User: The target is the bacterial serine/threonine-protein kinase pkn1: MNSITRSLRIALALASAVAGRCEAVDASVGMQSIPTGAYVPVQRSTQDPESVPVAAFRLDERPVTNADFLAFVTAVPKWRRSAVSPLFADASYLGHWAGDLEPGARAPADAPVVRVSWFAARAYARWAGKRLPTTAEWELAAAAGYTTPAGKNEPAFNRDLYAWLARPVPDILPSVATARATLHGVRGLHGLVWEWVDDFNTAMVTGESRADTGLERDLFCGAGAAGAKDTSDYAAFMRSALRSSLQANNTTTSLGFRCASSLP

The starting binder is a nanobody, numbered sequentially: EVQLVESGGGLVQPGGSLRLSCTASGMGFFIINMGWYRQAPGNQRELAATIIIGDEPEYADSVKGRFTISRDKNTVYLQMNSLKPEDTAVYYCHLKYRDLRGELHEYWGQGTQVTVSS

Here is the predicted structure of the unmutated complex.
Amino acid sequence: MNSITRSLRIALALASAVAGRCEAVDASVGMQSIPTGAYVPVQRSTQDPESVPVAAFRLDERPVTNADFLAFVTAVPKWRRSAVSPLFADASYLGHWAGDLEPGARAPADAPVVRVSWFAARAYARWAGKRLPTTAEWELAAAAGYTTPAGKNEPAFNRDLYAWLARPVPDILPSVATARATLHGVRGLHGLVWEWVDDFNTAMVTGESRADTGLERDLFCGAGAAGAKDTSDYAAFMRSALRSSLQANNTTTSLGFRCASSLP
Amino acid sequence: EVQLVESGGGLVQPGGSLRLSCTASGMGFFIINMGWYRQAPGNQRELAATIIIGDEPEYADSVKGRFTISRDKNTVYLQMNSLKPEDTAVYYCHLKYRDLRGELHEYWGQGTQVTVSS
Repeated sequence: MNSITRSLRIALALASAVAGRCEAVDASVGMQSIPTGAYVPVQRSTQDPESVPVAAFRLDERPVTNADFLAFVTAVPKWRRSAVSPLFADASYLGHWAGDLEPGARAPADAPVVRVSWFAARAYARWAGKRLPTTAEWELAAAAGYTTPAGKNEPAFNRDLYAWLARPVPDILPSVATARATLHGVRGLHGLVWEWVDDFNTAMVTGESRADTGLERDLFCGAGAAGAKDTSDYAAFMRSALRSSLQANNTTTSLGFRCASSLP
Repeated sequence: EVQLVESGGGLVQPGGSLRLSCTASGMGFFIINMGWYRQAPGNQRELAATIIIGDEPEYADSVKGRFTISRDKNTVYLQMNSLKPEDTAVYYCHLKYRDLRGELHEYWGQGTQVTVSS
């Protein structure tokens, strides 16, 4: 082999060493600390506690993006759109991407990834050294406003939440950077996409559901959330109903996720 | 499936009053806003009045002070006072709702004629 061929191999080895250094990056990068608190369900059974204690944890600052998810499916071929089992994602999985490794113009790199199942979201989180947040963790983080722990008491926060609830899903989702940060530095819990939680199918058991009550009948018979007086409570009813309606392999145009991790 | 039932409308003299109602029924939905748009012949459909989560009303400038929108559960009412010939239009109940999968939908009523003439 001549010296030129050896020199190119050394340069490629240095590039690999830089890539190897990226593998040692702390999984908590891009996450925010959420302090110990309590989740107060908008709806609970008489057997449930008034609040659910939530230990301090870390939450992604923003939803997982198309660029983030592209890295995942590049590394894990079984999660590519053409390779995924229908048991783990329905037929619309990544249907807006241009191809297996090409999100394309309809899925901008810095926009939230959507059309992902709970299985895909969980697999991504595990691959990233993280997990999905629980309902209680997600709701505790989402209760914070822009400047106070109680966003429901902030007029600007409520106005932005209504605006999102009233807005159709755009054909092309906006950058995660457009979302305003909460008190905790977390972006887009409201105003970008709906988000998977780990225990979406157990919300009915923990007292968020009143399946055998008149309130549930009103909810499922089109009355809306009859007890809700403000946008924050109404949004919480919608999230509870959404979580109860999902199967783990479902994908939708407005359902993405973010990751959480426990503190050491 | 969501359905709308509209009532009210008709012929009235200038300065008169009418009351419209619209009821949304069905399963598995959350009302985001509900109200009326109106369309005069040759014009595009335009907002008249809507009510949002928390019972906050929004009005077109042309009807402020004359129209009052209110809500009782899944029924909204539009009280139209001091009617002018310019208010003559077909009034369409408009519902914006989210389903249980979080998708936003819009649904239009069949329309109710309001005619204001002397």

Model: Every structure and binding effect here comes from computation rather than measurement.

User: Binder Phe29 in CDR1 packs against target Gly222. Binder Arg98 in CDR3 hydrogen-bonds to the target backbone at Trp164, Leu165 and Arg167 and touches Trp194. Indicate whether F29Y with R98P raises, lowers or preserves binding.

Model: It lowers predicted binding sharply, leaving no reliable pose. Proline cannot supply arginine's hydrogen bonds and may distort the loop, though Tyr29 could share the blame.

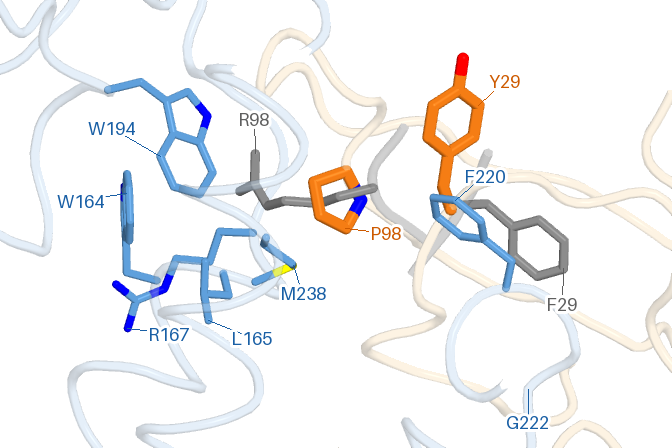
R98P and F29Y near target Trp164, Leu165, Arg167 and Gly222, with old side chains gray, new ones orange and target residues blue. Each close-up shows one of several predicted models, with close polar atoms joined by dashes; some don't hold up in repeat predictions, and the text doesn't count them.

User: Binder Arg101 hydrogen-bonds to target Asn250. What's the binding outcome of R101S?

Model: A large predicted reduction, with no dependable placement. Serine is probably too short to reach Asn250.

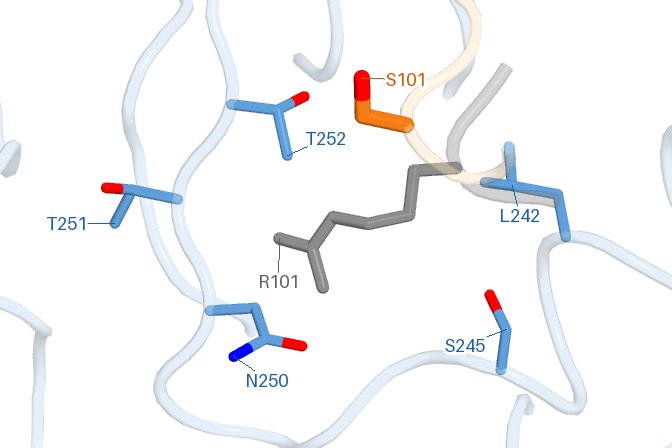
R101S near target Ser245 and Asn250.

User: Binder Phe30 sits among target Leu219, Tyr234, Phe237, Met238 and Ala241, and Ile32 against Leu165, Ala166 and Met238. If F30L, I32F and R98V were made, would binding suffer?

Model: Yes, predicted binding would suffer badly, and the pose becomes uncertain. Reshaped hydrophobic packing and the loss of Arg98's hydrogen bonds could both contribute.

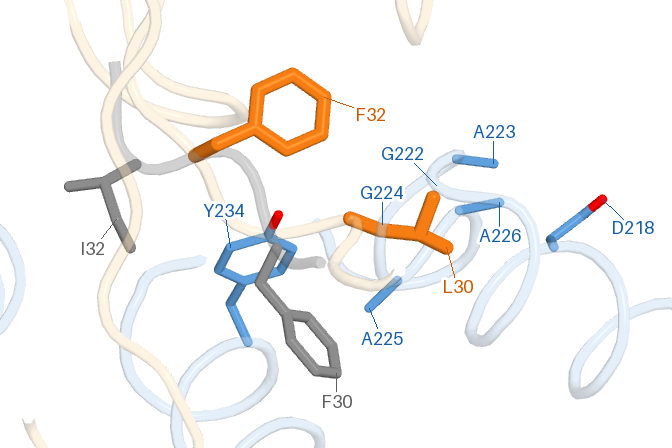
F30L and I32F laid onto the earlier pose, near target Gly222, Gly224 and Tyr234.

User: Binder Gly102 makes a backbone hydrogen bond to target Trp194. Indicate how G102I affects binding.

Model: It raises predicted binding and becomes the baseline, the best design so far. Ile102 packs against target Trp194, Met238 and Leu242, apparently filling a hydrophobic space glycine leaves empty. Binder Arg101 gains hydrogen bonds to target Ser245, while Leu100 loses its own, and Arg98 lets go of Trp164 and Trp194.

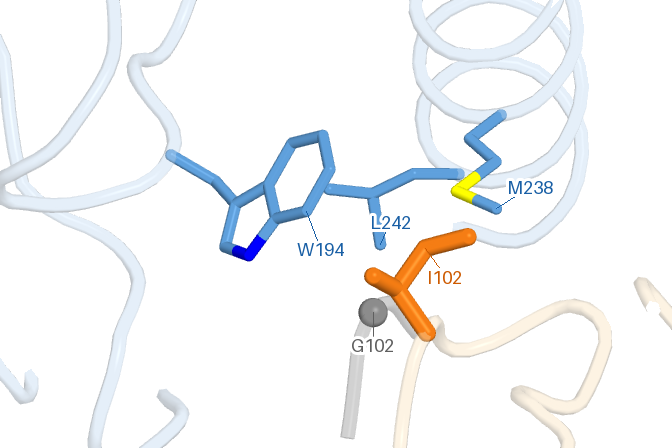
G102I with target Trp194, Met238 and Leu242.

User: Binder Phe30 contacts target Tyr234, Phe237, Met238 and Ala241, while Ile52 in CDR2 touches Tyr162. What's the outcome of F30T with I52V?

Model: A steep drop in predicted binding. Val52 still meets Tyr162, but Thr30 reaches only Tyr234 and Met238. Losing the ring from that hydrophobic patch is the likelier cause, though neither replacement is isolated.

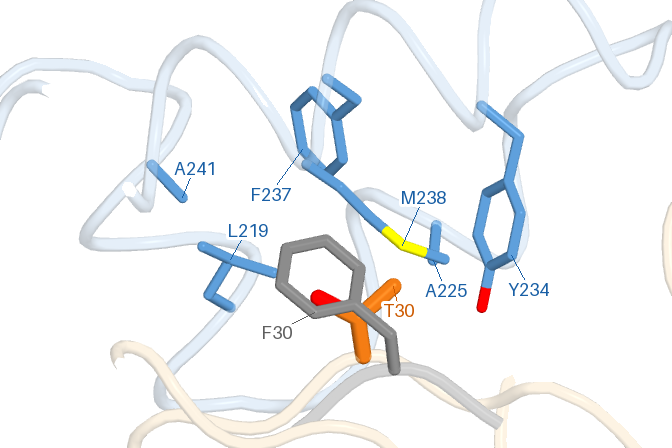
F30T near target Tyr234, Phe237, Met238 and Ala241.

User: Binder Leu104 lies against target Arg167 and Pro168. Would binding suffer with L104N?

Model: Yes, severely in the prediction, which finds no convincing pose. A polar amide probably suits the proline ring and arginine's hydrocarbon stem poorly.

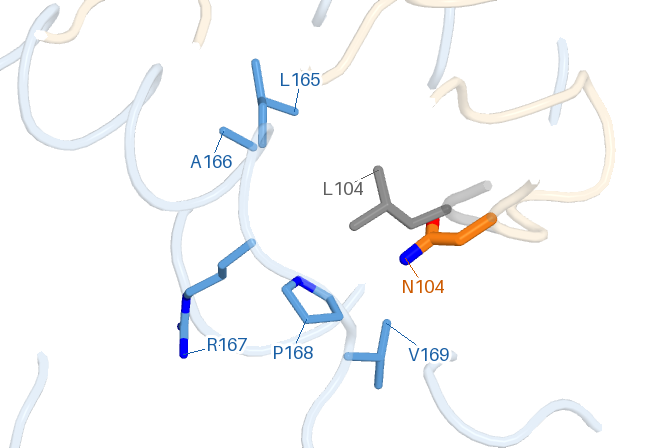
L104N near target Arg167 and Pro168.

User: Binder Gly28 shares a backbone hydrogen bond with target Phe220, Ile32 touches Tyr162, Leu165 and Ala166, and Ile102 meets Trp194, Met238 and Leu242. Indicate what G28W, I32M and I102Y together do to binding.

Model: They lower predicted binding greatly. Trp28 packs on Phe220 without the hydrogen bond, and Met32 adds target Tyr234. Tyr102 keeps Trp194 but trades Met238 and Leu242 for Val169 and Ser254, and binder Arg101 loses Ser245. Tyrosine may fit isoleucine's space poorly, but the other replacements could matter too.

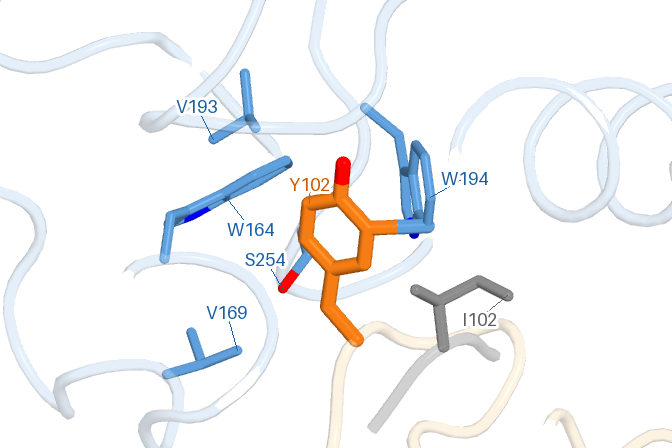
I102Y with the old binder laid onto the new pose, near target Val169, Trp194 and Ser254.

User: Binder Gly26 grazes target Cys221, and Leu104 rests on Arg167 and Pro168. What's the outcome of G26K with L104T?

Model: A large predicted loss, with no settled pose. Small, polar threonine may repeat asparagine's problem, although Lys26's share is unknown.

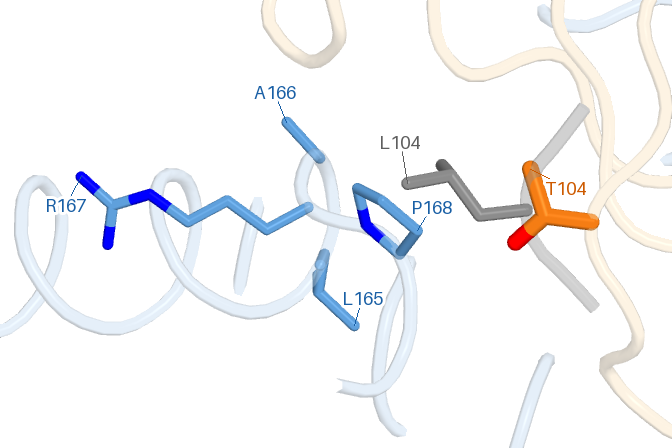
L104T near target Ala166, Arg167 and Pro168.

User: Binder Asp55 only brushes target Tyr162. If D55F were combined with G26V and L104R, would binding suffer?

Model: Yes, heavily by prediction, and no trustworthy complex emerges. Arg104 would put positive charge beside target Arg167, a plausible but unseparated cause.

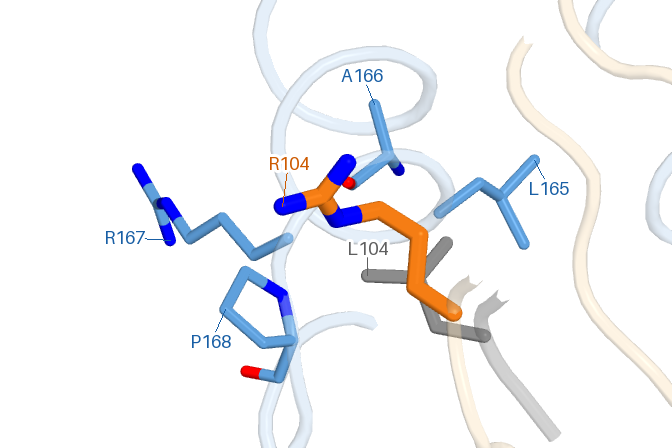
L104R near target Arg167 and Pro168.

User: Binder Leu100 packs against target Phe220. Indicate whether L100R raises, lowers or preserves binding.

Model: It roughly preserves predicted binding, and the baseline stays. Arg100 only skims target Ala241, Leu242 and Ser245, and binder Ile52 loses Tyr162. Leucine's contact with Phe220 seems dispensable.

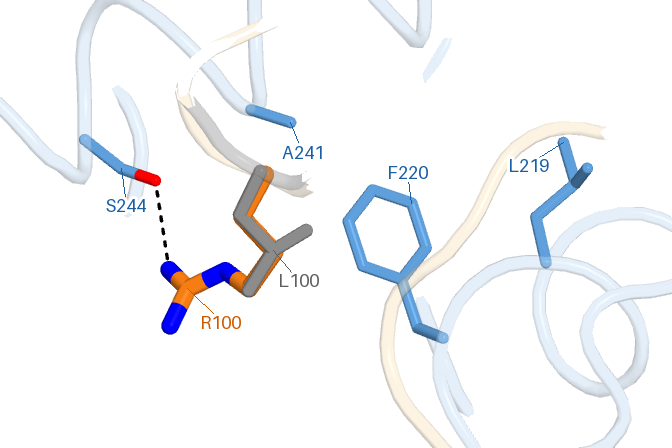
L100R near target Phe220, Ala241 and Ser244.

User: Binder Gly28 bonds to target Phe220, Ile52 touches Tyr162, and Arg101 hydrogen-bonds to Ser245 and Asn250. What's the outcome of G28A, I52L and R101N?

Model: No meaningful predicted shift, so none is kept. Ala28 packs against target Leu219, Leu52 retains Tyr162, and Asn101 still hydrogen-bonds to Ser245. Asparagine may preserve enough of arginine's polar role in this setting.

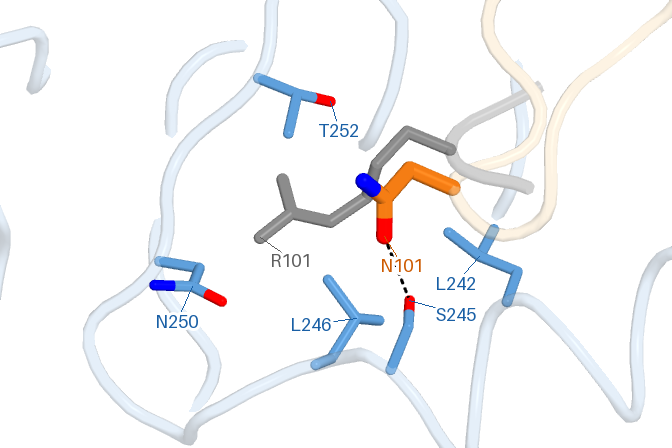
R101N near target Ser245 and Asn250.

User: Binder Phe30 still sits against target Tyr234, Phe237, Met238 and Ala241. Would F30Y hurt binding?

Model: Yes, predicted binding would suffer. Tyr30 keeps the other partners but loses Phe237, suggesting that the hydroxyl is awkward in this hydrophobic patch.

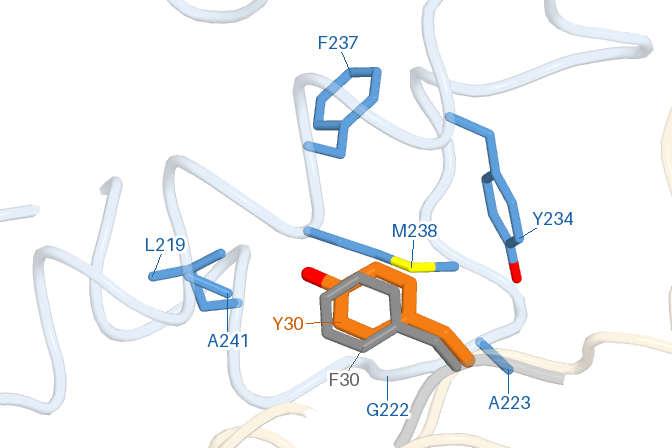
F30Y near target Tyr234, Phe237, Met238 and Ala241.

User: The backbones of binder Gly28 and Ile31 bond to target Phe220 and Tyr234 respectively, and Arg101 holds Ser245 and Asn250. Indicate how G28S, I31R and R101S change binding.

Model: They lower predicted binding drastically, with no credible pose. R101S is already damaging alone in the starting design, so it may suffice here.

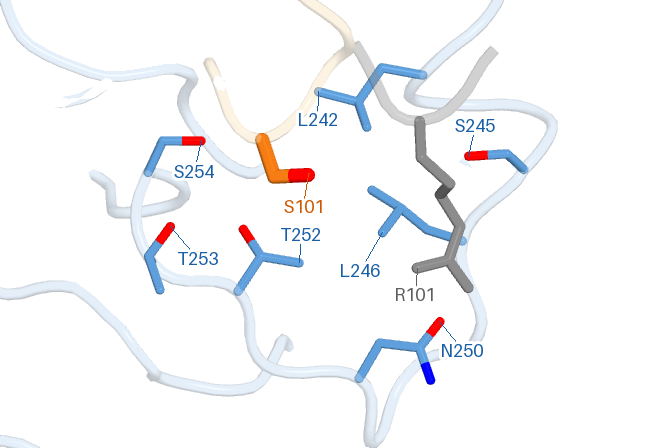
R101S laid onto the earlier pose, near target Ser245 and Asn250.

User: Binder Ile52 and Ile53 touch target Tyr162, Ile53 also meets Tyr234, and Arg98 bonds to the backbone of Leu165 and Arg167. What's the outcome of I52V, I53V and R98S?

Model: A major predicted reduction, without a reliable pose. All of these side chains shrink, which plausibly weakens both the tyrosine packing and the backbone hydrogen bonding.

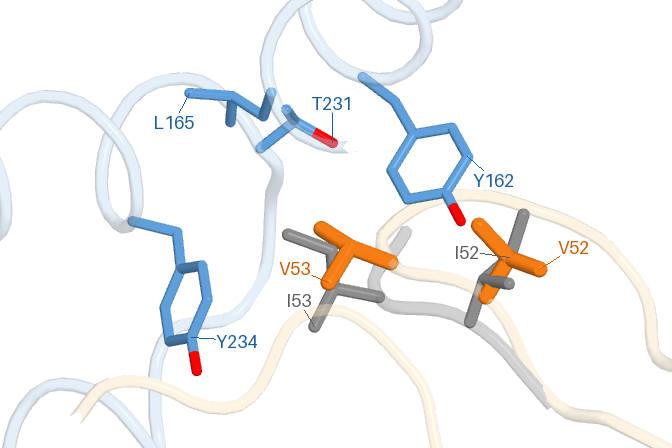
I53V and I52V laid onto the earlier pose, near target Tyr162 and Tyr234.

User: Binder Gly54 lightly touches target Thr231, and Leu104 lies on Arg167 and Pro168. If G54P and L104F were made, would binding suffer?

Model: No, predicted binding would actually improve, and both enter the baseline. Pro54 packs against target Ala228 and Asp230, binder Ile53 gains Thr231, and Phe104 adds Ala166 to leucine's contacts. Proline may steady CDR2 while the ring covers more surface, but the credit cannot be divided.

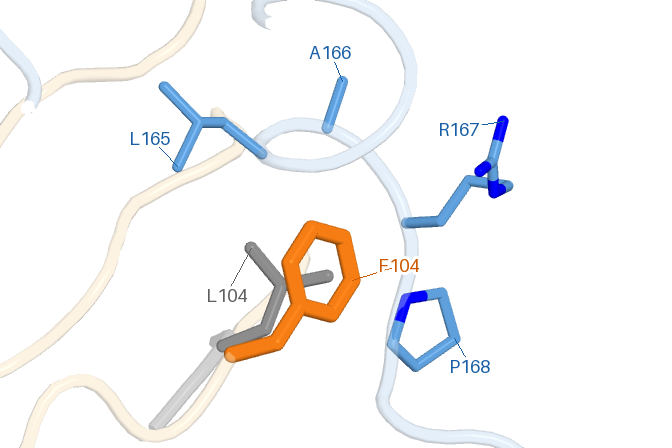
L104F with target Ala166, Arg167 and Pro168.

User: Binder Gly28 bonds to target Phe220, Leu100 packs on that same residue, and Glu56 has no lasting contact. Indicate the effect on binding of G28V, E56T and L100R.

Model: They raise predicted binding and join the baseline. Val28 makes a backbone hydrogen bond with target Gly222, binder Phe29 trades its Gly222 packing for a backbone bond with Gly224, and Phe30 gains Gly224 too. Arg100 forms a salt bridge with target Glu216 and touches Ser245, while Thr56 has no steady partner. L100R alone is neutral on the earlier baseline, so the gain may depend on the rearranged CDR1 contacts.

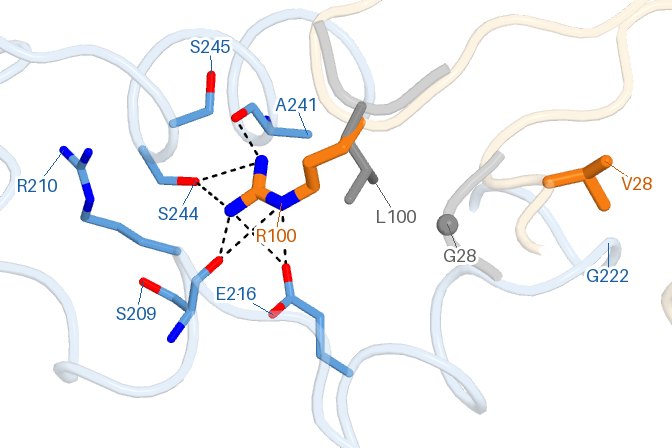
L100R and G28V near target Glu216, Gly222 and Ser245.

User: Binder Phe30 now contacts target Phe220, Gly224, Ala225, Tyr234, Phe237, Met238 and Ala241, and Ile53 meets Tyr162, Thr231 and Tyr234. What's the outcome of F30L with I53N?

Model: A large predicted reduction, so the baseline stands. Leu30 retains only Tyr234 and Met238. Asn53 hydrogen-bonds to Tyr234 but gives up Tyr162 and Thr231, and binder Phe29 loses its bond to Gly224. The new hydrogen bond apparently cannot repay these combined losses.

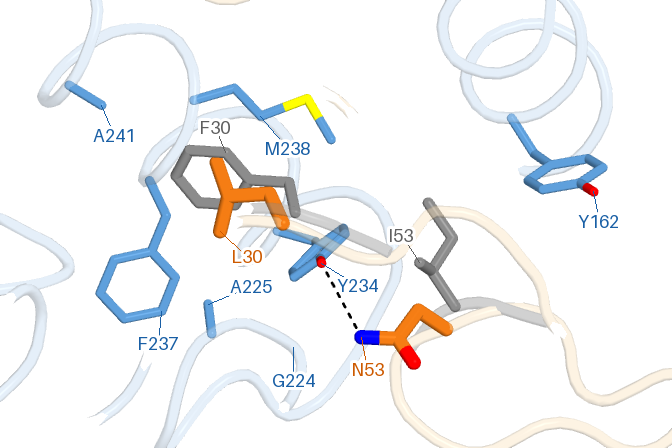
F30L and I53N near target Tyr162, Tyr234, Phe237 and Met238.

User: Which candidate is best overall?

Model: The one carrying G28V, G54P, E56T, L100R, G102I and L104F, with a confident modelled interface and far better predicted binding than the start: EVQLVESGGGLVQPGGSLRLSCTASGMVFFIINMGWYRQAPGNQRELAATIIIPDTPEYADSVKGRFTISRDKNTVYLQMNSLKPEDTAVYYCHLKYRDRRIEFHEYWGQGTQVTVSS

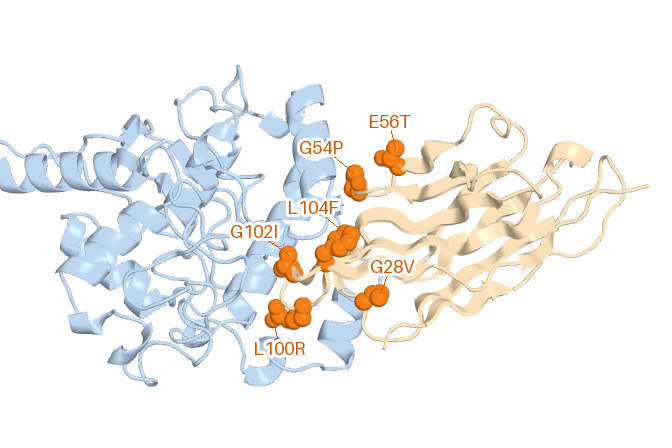
The whole final complex, with the target pale blue, the binder pale orange and side chains that differ from the start as orange spheres.

User: What does this target want from a binder?

Model: The predictions favor hydrophobic side chains of the proper shape: phenylalanine at binder position 30 against target Tyr234, Phe237 and Met238, isoleucine at 102 against Trp194, Met238 and Leu242, and leucine or phenylalanine at 104 over Arg167 and Pro168. The best design also keeps binder Ile32, Ile52 and Ile53 around target Tyr162, with Pro54 alongside, though these are never varied alone.

On the polar side, they favor binder Arg98 reaching the target backbone from Trp164 to Arg167, and arginine or possibly asparagine at 101 beside Ser245. Binder Val28 and Phe29 bond through their backbones to target Gly222 and Gly224, and Arg100 pairs with Glu216, a benefit seen only in combination.

The clearest things to avoid are tyrosine at binder position 30, serine at 101 and asparagine at 104. Smaller residues at 30, other polar ones at 104, tyrosine at 102 and replacements of Arg98 also fare badly in the predictions, although always alongside other changes.